A methionine on one helix of the target, an HPr domain-containing protein from Blautia, sits in a cradle of side chains from the starting nanobody. Every structure and outcome here is a computer prediction, with nothing measured.

Target sequence: MKKQTITISDLEKSCKHPFSELVGTACRFQSKILLSCGETQINAKSIMGVMAFNLSPGTSIDIIAEGPDEDMAVKAIEAFLLCR

Starting nanobody: QVQLQESGGGLVAAGGSLRLSCAASGNIDDDIVFGWYRQAPGKERELVASINSRGIPVYADSVKGRFTISRDNAKNTVYLAMASLKPEDTAVYYCAALRLIPYSDDDDGGPSKQYWGQGTQVTVSS

Predicted complex (target, then binder):
Amino acid sequence: MKKQTITISDLEKSCKHPFSELVGTACRFQSKILLSCGETQINAKSIMGVMAFNLSPGTSIDIIAEGPDEDMAVKAIEAFLLCR
Amino acid sequence: QVQLQESGGGLVAAGGSLRLSCAASGNIDDDIVFGWYRQAPGKERELVASINSRGIPVYADSVKGRFTISRDNAKNTVYLAMASLKPEDTAVYYCAALRLIPYSDDDDGGPSKQYWGQGTQVTVSS
Repeated sequence: MKKQTITISDLEKSCKHPFSELVGTACRFQSKILLSCGETQINAKSIMGVMAFNLSPGTSIDIIAEGPDEDMAVKAIEAFLLCR
Repeated sequence: QVQLQESGGGLVAAGGSLRLSCAASGNIDDDIVFGWYRQAPGKERELVASINSRGIPVYADSVKGRFTISRDNAKNTVYLAMASLKPEDTAVYYCAALRLIPYSDDDDGGPSKQYWGQGTQVTVSS
């Protein structure tokens, strides 16, 4: 299991379709990927889950990945959410 | 628990329009996300459109520019306005809702729970 805490950047300035692109990025990996804020968790591979999640700039969240490619999964999701 | 009831399906000629409605009842909160999926015979269920609690939509590429999702929070109802319908749009359309569930010892497990309606048939004739 890998866990990384990040603060979300302004995705709307960097990305036309942040929900669909986040899900697409997550779906490249075999690992289970969760996004967590407080007591709320969602599956990063679920479009409706991602759309329910608060992706506003300045929000602090945890990226949680568990699986054979968990290290690369966390790095990819982090890079997306930080607009890198 | 959330219950979903679709309506507005039917038979329509190609190029025509329909408006689907989905009334949600039960344990509804302000964070609920609504969606429309469809399943044609012999195919997998696919996303058509989804709309979050702030009114931000996502559309499948195949329906962009022709379909519009909207919601009325006062009525807990989500709509799908379908225009310029094609025979390829023929399917059973399912309403979906996702509710965030806080972790607790009494939860069903998982980080969130998704609910489904029973579906409404849309048939577009040539």

Numbering runs sequentially along each chain, following no antibody scheme. The methionine is target Met48, and binder Val33, Tyr37, Ala96 and Leu98 form the cradle. Target Phe19, Ile47, Met51 and Ala52 extend this nonpolar patch, and the site also includes a strand bearing Gln41, Ile42 and Asn43. Each step makes replacements in the incumbent, the best design so far.

## Step 1

What does P111R/Q114E do in CDR3?

It scores far below the starting design. Binder Pro111 rests against target Gln41 and Ile42, while binder Gln114 grazes target Ser46 and Met48. The variant has no reliable predicted placement. Charged groups may fit poorly beside isoleucine and methionine, but neither replacement can be singled out.

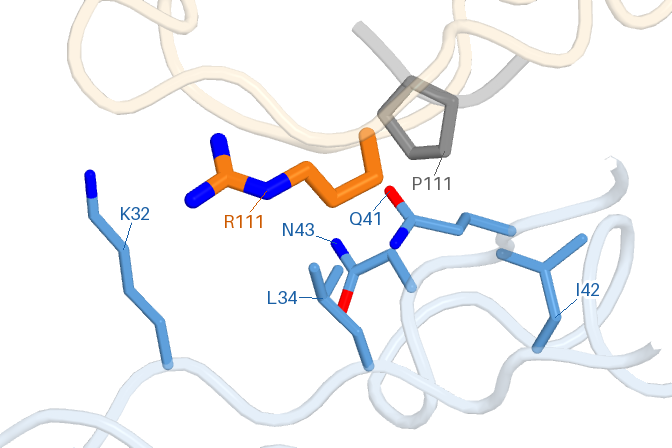
P111R near target Gln41 and Ile42, with the old side chain gray, the new one orange and target residues blue. These views use one predicted model apiece and draw its polar contacts as dashes; the description keeps to bonds found in a majority of the models.

## Step 2

How does D31L/A96M fare?

This pair also scores far below the start. Binder Asp31 in CDR1 only brushes target Ala52, whereas Ala96 in CDR3 sits against target Met48. No dependable complex emerges, possibly because a long methionine crowds the space that Met48 occupies.

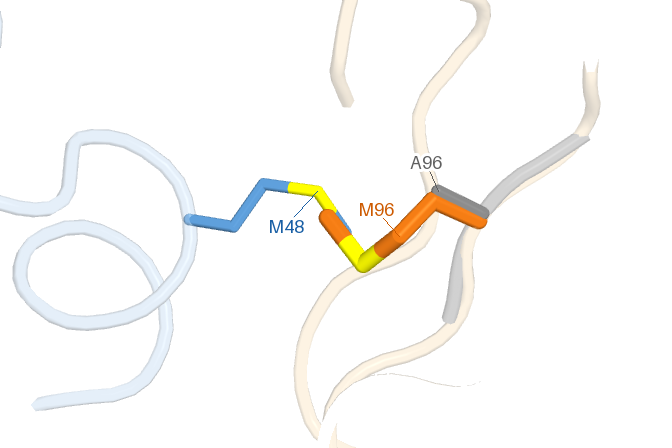
A96M beside target Met48.

## Step 3

What follows from P57T in CDR2?

It scores above the start and becomes the incumbent. Proline and threonine both make only glancing contact with target Met51, so the contacts do not explain the gain. Removing proline's ring may let the neighbouring backbone settle differently.

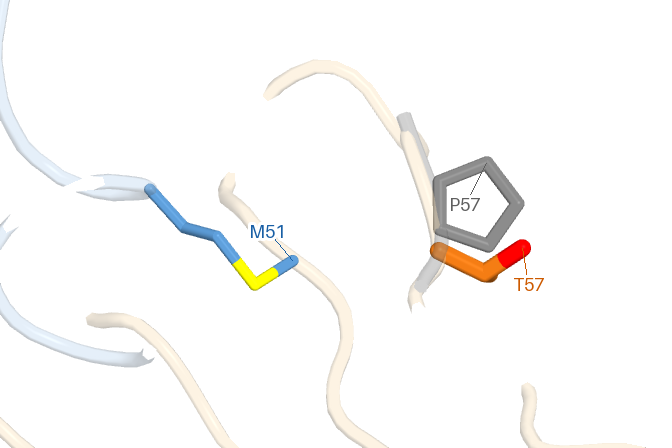
P57T beside target Met51.

## Step 4

Where does Y103R/P111A land?

It scores about level with the incumbent and is not kept. In CDR3, Tyr103 shares a backbone hydrogen bond with target Glu39, while its arginine replacement lies against that residue instead. Binder Ala111 only skims target Gln41, giving up proline's packing there and on Ile42. These changes may offset each other or matter little.

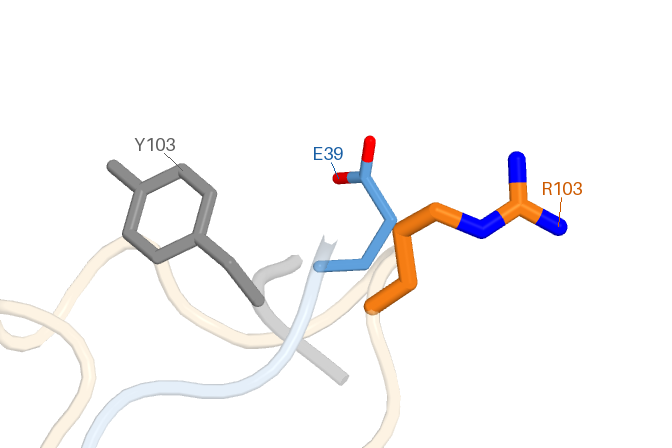
Y103R beside target Glu39.

## Step 5

What is the effect of A97N in CDR3?

The variant scores far below the incumbent. Both side chains hardly reach target Met48, leaving the loss unexplained by contacts. The larger, polar asparagine may disturb the base of the loop, which holds binder Ala96 and Leu98 against that methionine.

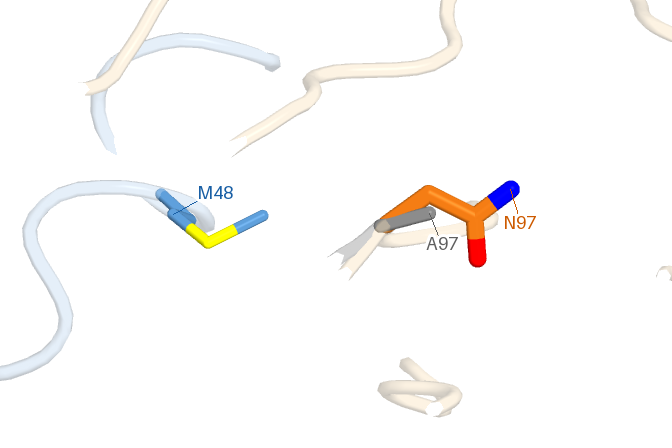
A97N near target Met48.

## Step 6

How does V58I/P102I compare?

It scores below the incumbent. Val58 in CDR2 meets target Ile47 and Met51, and the longer isoleucine reaches Phe19 as well. Position 102 in CDR3 stays on the fringe of target Glu39. Added nonpolar contact is no guarantee of improvement, though the cost could come from losing the proline.

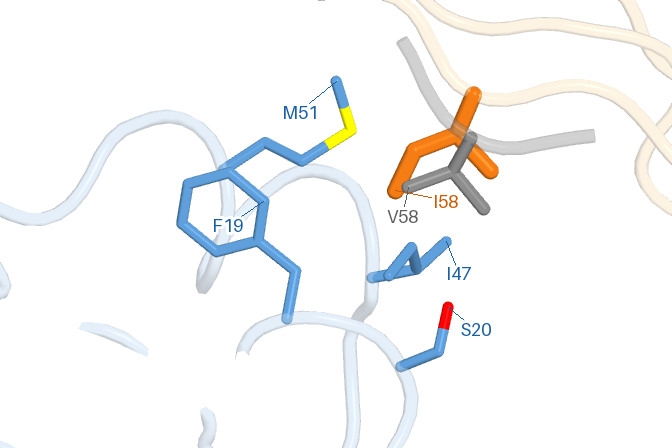
V58I among target Phe19, Ile47 and Met51.

## Step 7

What happens with G110P in CDR3?

It scores roughly even with the incumbent, which stays. Neither residue keeps a consistent contact with the target, so restricting the backbone here seems to achieve little by itself.

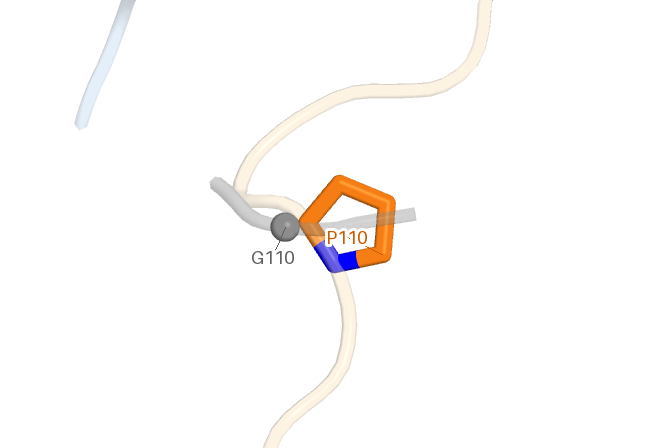
G110P in the binder, with no target residue close enough to draw.

## Step 8

What does N52A/L100D bring?

The pair scores far below the incumbent. Asn52 in CDR2 lies against target Met51 and hydrogen-bonds to its backbone, while Leu100 in CDR3 covers target Thr40 and Ala52. The variant cannot be placed with confidence. Alanine's side chain cannot make that bond, and aspartate puts a charge where leucine packs, so either could be responsible.

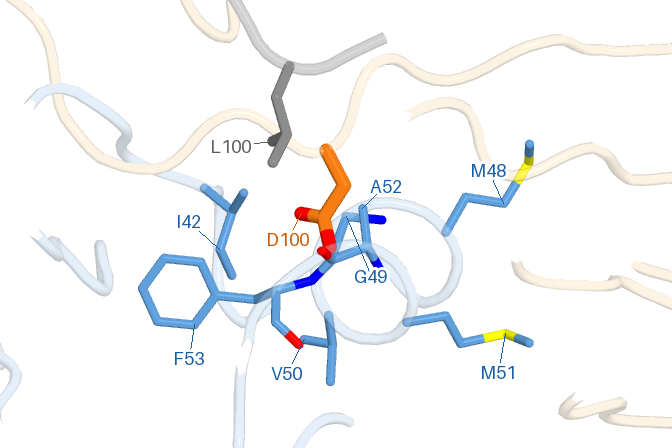
L100D near target Ile42, Gly49 and Ala52.

## Step 9

How does CDR3 respond to A96G/L98I?

The result scores far below the incumbent. Binder Ala96 and Leu98 both press on target Met48, and the leucine also covers Gly49. No trustworthy arrangement is predicted afterwards. Glycine removes a methyl group and isoleucine branches closer to the backbone, which suggests that exact shape matters here.

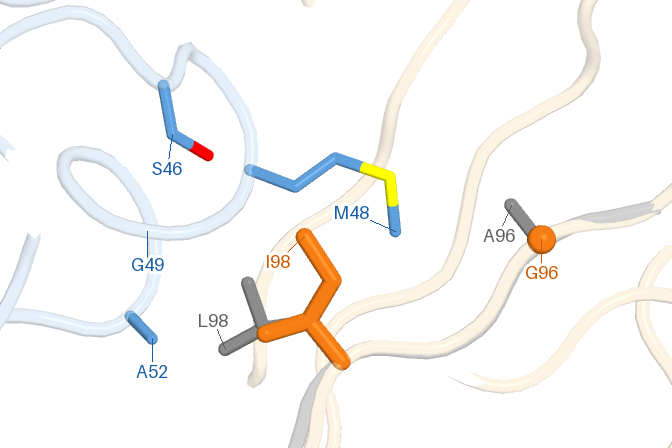
A96G/L98I around target Met48 and Gly49.

## Step 10

What comes of G110P/P111A?

The combination scores above the incumbent and takes its place. Binder Pro110 now nestles against target Leu34, Ile42 and Asn43, where glycine has no lasting contact. Binder Ala111 trades proline's packing for a backbone-to-backbone hydrogen bond with target Gln41, and the backbone of binder Gly109 gains a bond to Gln41 too.

G110P alone is neutral, as is P111A alongside Y103R, so the two appear to cooperate. Unlike proline, alanine has a backbone NH to donate, which may align the loop with the target strand and bring the new ring into reach.

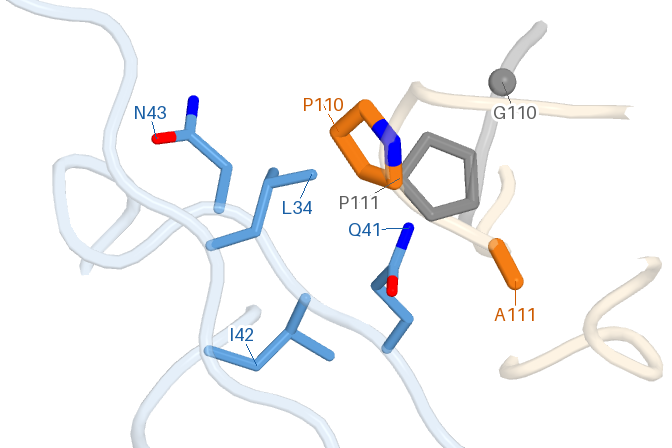
G110P/P111A beside target Leu34, Gln41, Ile42 and Asn43.

## Step 11

Where does G35M/Y103L stand?

It scores far below the incumbent. Binder Tyr103 lies across target Glu39 and Gln41 while making its backbone bond, and Gly35 in CDR1 is just within reach of target Met48. The variant finds no convincing position. Methionine may overfill the cradle, or leucine may substitute poorly for the broad aromatic ring.

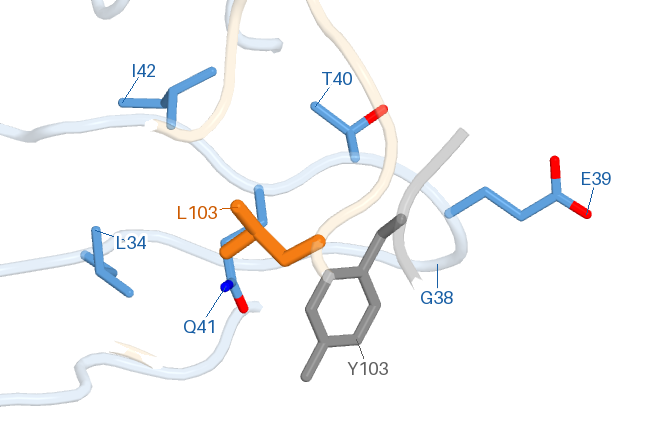
Y103L near target Glu39, Thr40 and Gln41.

## Step 12

What does R54K/I56E do in CDR2?

Scoring above the incumbent, this pair is carried forward. Binder position 54 remains peripheral, its faint contacts shifting from target Phe19, Phe53 and Ser56 to Asn54 and Ser56. Binder Glu56 keeps isoleucine's contact with Phe19, plausibly through its methylene groups, but comes near the like charge of target Glu12. That would normally be unfavourable, so the contacts leave the gain unexplained.

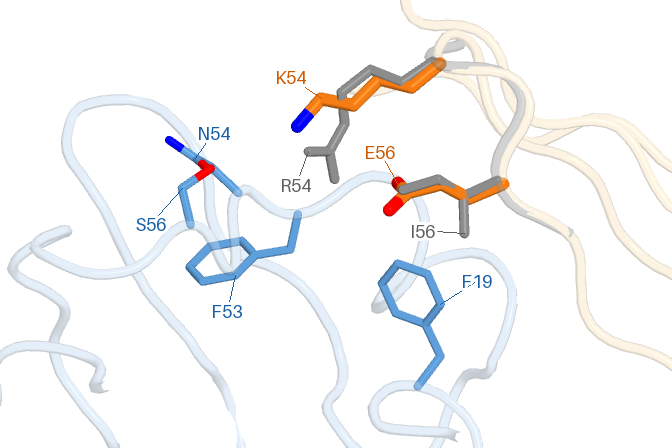
R54K/I56E near target Phe19, Phe53, Asn54 and Ser56.

## Step 13

How does P102A in CDR3 turn out?

It scores below the incumbent. Either residue merely grazes target Glu39, but further along the loop Gly109 loses its bond to target Gln41, and Pro110 parts from target Leu34 and Ile42. Binder Pro102 probably helps shape the loop for those contacts.

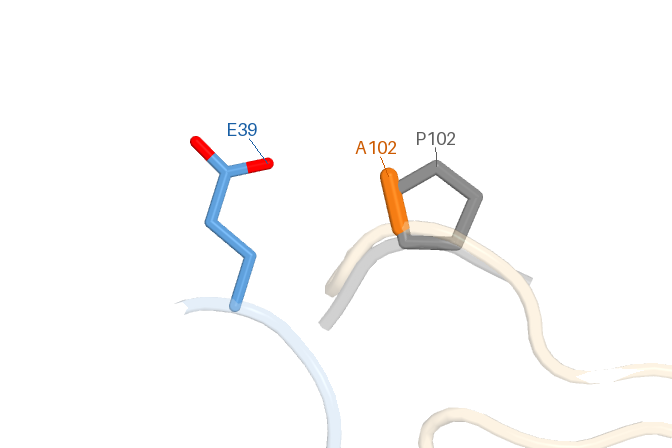
P102A near target Glu39.

## Step 14

What about A97P?

This replacement scores far below the incumbent. Binder Ala97 has minimal contact with target Met48, yet with proline no reliable complex is predicted. Since asparagine also fares badly, the position probably has a structural role that suits a small residue with an ordinary backbone.

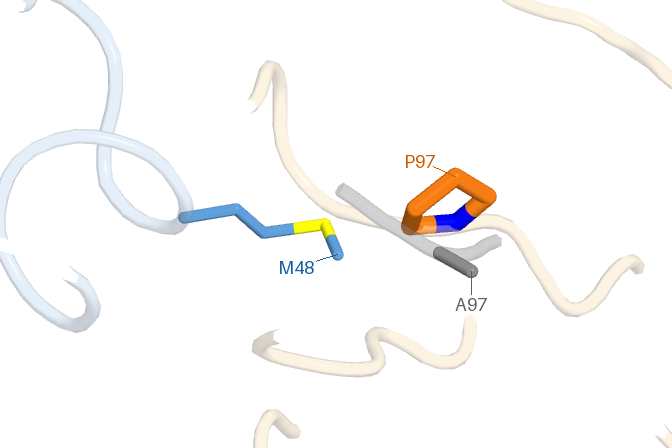
A97P near target Met48.

## Step 15

What results from E56D/G109S?

The variant scores below the incumbent. Binder Asp56 still meets target Phe19 and no longer sits close to Glu12. However, binder Ser109 lacks glycine's bond to target Gln41, and Pro110 beside it leaves target Ile42 and Asn43. The loop may need glycine's backbone freedom, although this step does not isolate it.

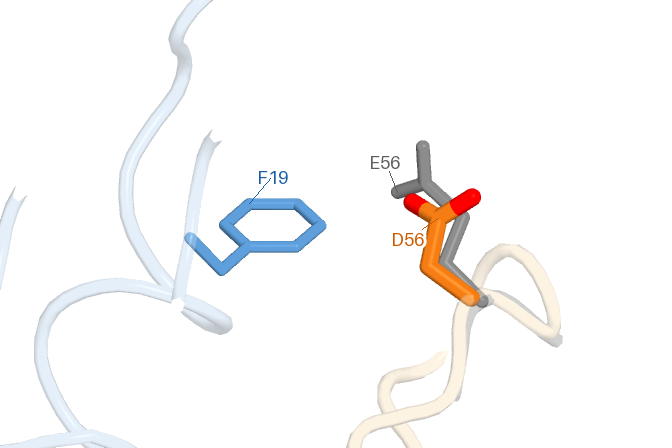
E56D beside target Phe19.

## Step 16

How does L98V in CDR3 compare?

Valine scores far below the incumbent's leucine. The nanobody is modelled in a different orientation, with its residue 98 on target Phe19, Ile47 and Met51 instead of Met48 and Gly49. Valine, like the isoleucine in step 9, branches next to the backbone, so the original fit may require leucine's shape and reach.

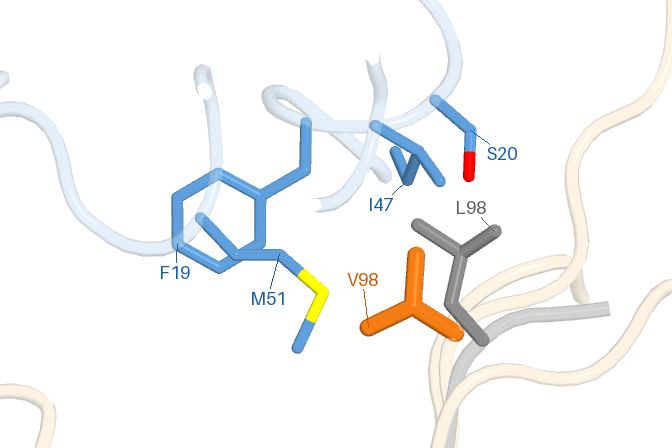
L98V among target Phe19, Ile47 and Met51.

## Step 17

What is the effect of V33W/N52R?

Together they score far below the incumbent. Val33 in CDR1 fits among target Met48, Met51 and Ala52, and binder Asn52 bonds to the Met51 backbone. No credible placement remains. Both new side chains are much larger, and either might keep the binder off the helix.

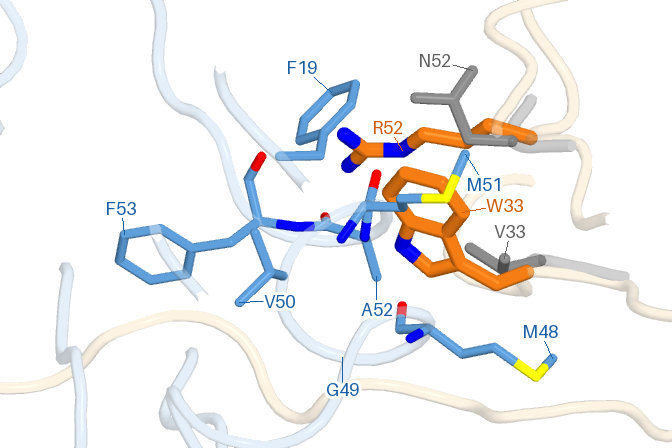
V33W/N52R near target Met48, Met51 and Ala52.

## The resulting design

The best design comes from step 12 and carries R54K/I56E/P57T/G110P/P111A. It scores far above the start, and its interface is predicted with confidence.

Final sequence: QVQLQESGGGLVAAGGSLRLSCAASGNIDDDIVFGWYRQAPGKERELVASINSKGETVYADSVKGRFTISRDNAKNTVYLAMASLKPEDTAVYYCAALRLIPYSDDDDGPASKQYWGQGTQVTVSS

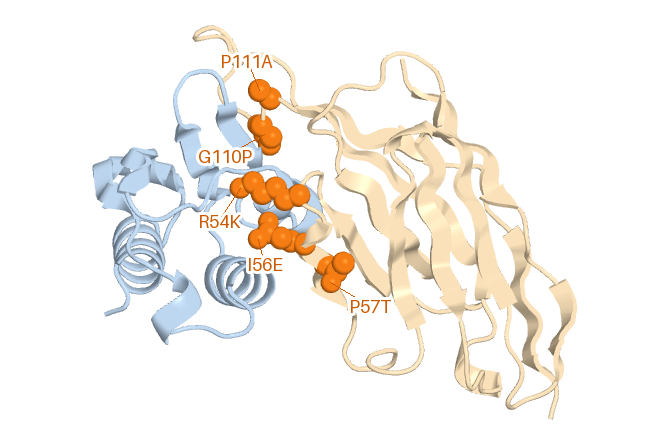
The whole final complex, with the target pale blue, the binder pale orange and side chains that differ from the start as orange spheres.

The predictions favor a closely fitted, mostly nonpolar surface over the target's helical patch. Binder Val33, Tyr37, Ala96 and Leu98 surround target Met48, with binder Leu100 covering target Thr40 and Ala52. Binder Leu47 and Val58 meet target Ile47, while the binder's small polar Ser50 and Asn52 meet target Met51, the asparagine bonding to its backbone. At the edge, binder position 56 accepts glutamate against target Phe19.

Along the target strand, they favor a CDR3 that offers backbone hydrogen bonds from Tyr103, Gly109 and Ala111, with Pro110 for packing and Pro102 apparently for shape. They disfavor valine at binder position 98 and asparagine or proline at 97. Paired replacements also suggest avoiding extra bulk at binder positions 33, 35, 52 and 96, and charge at 100 or 111.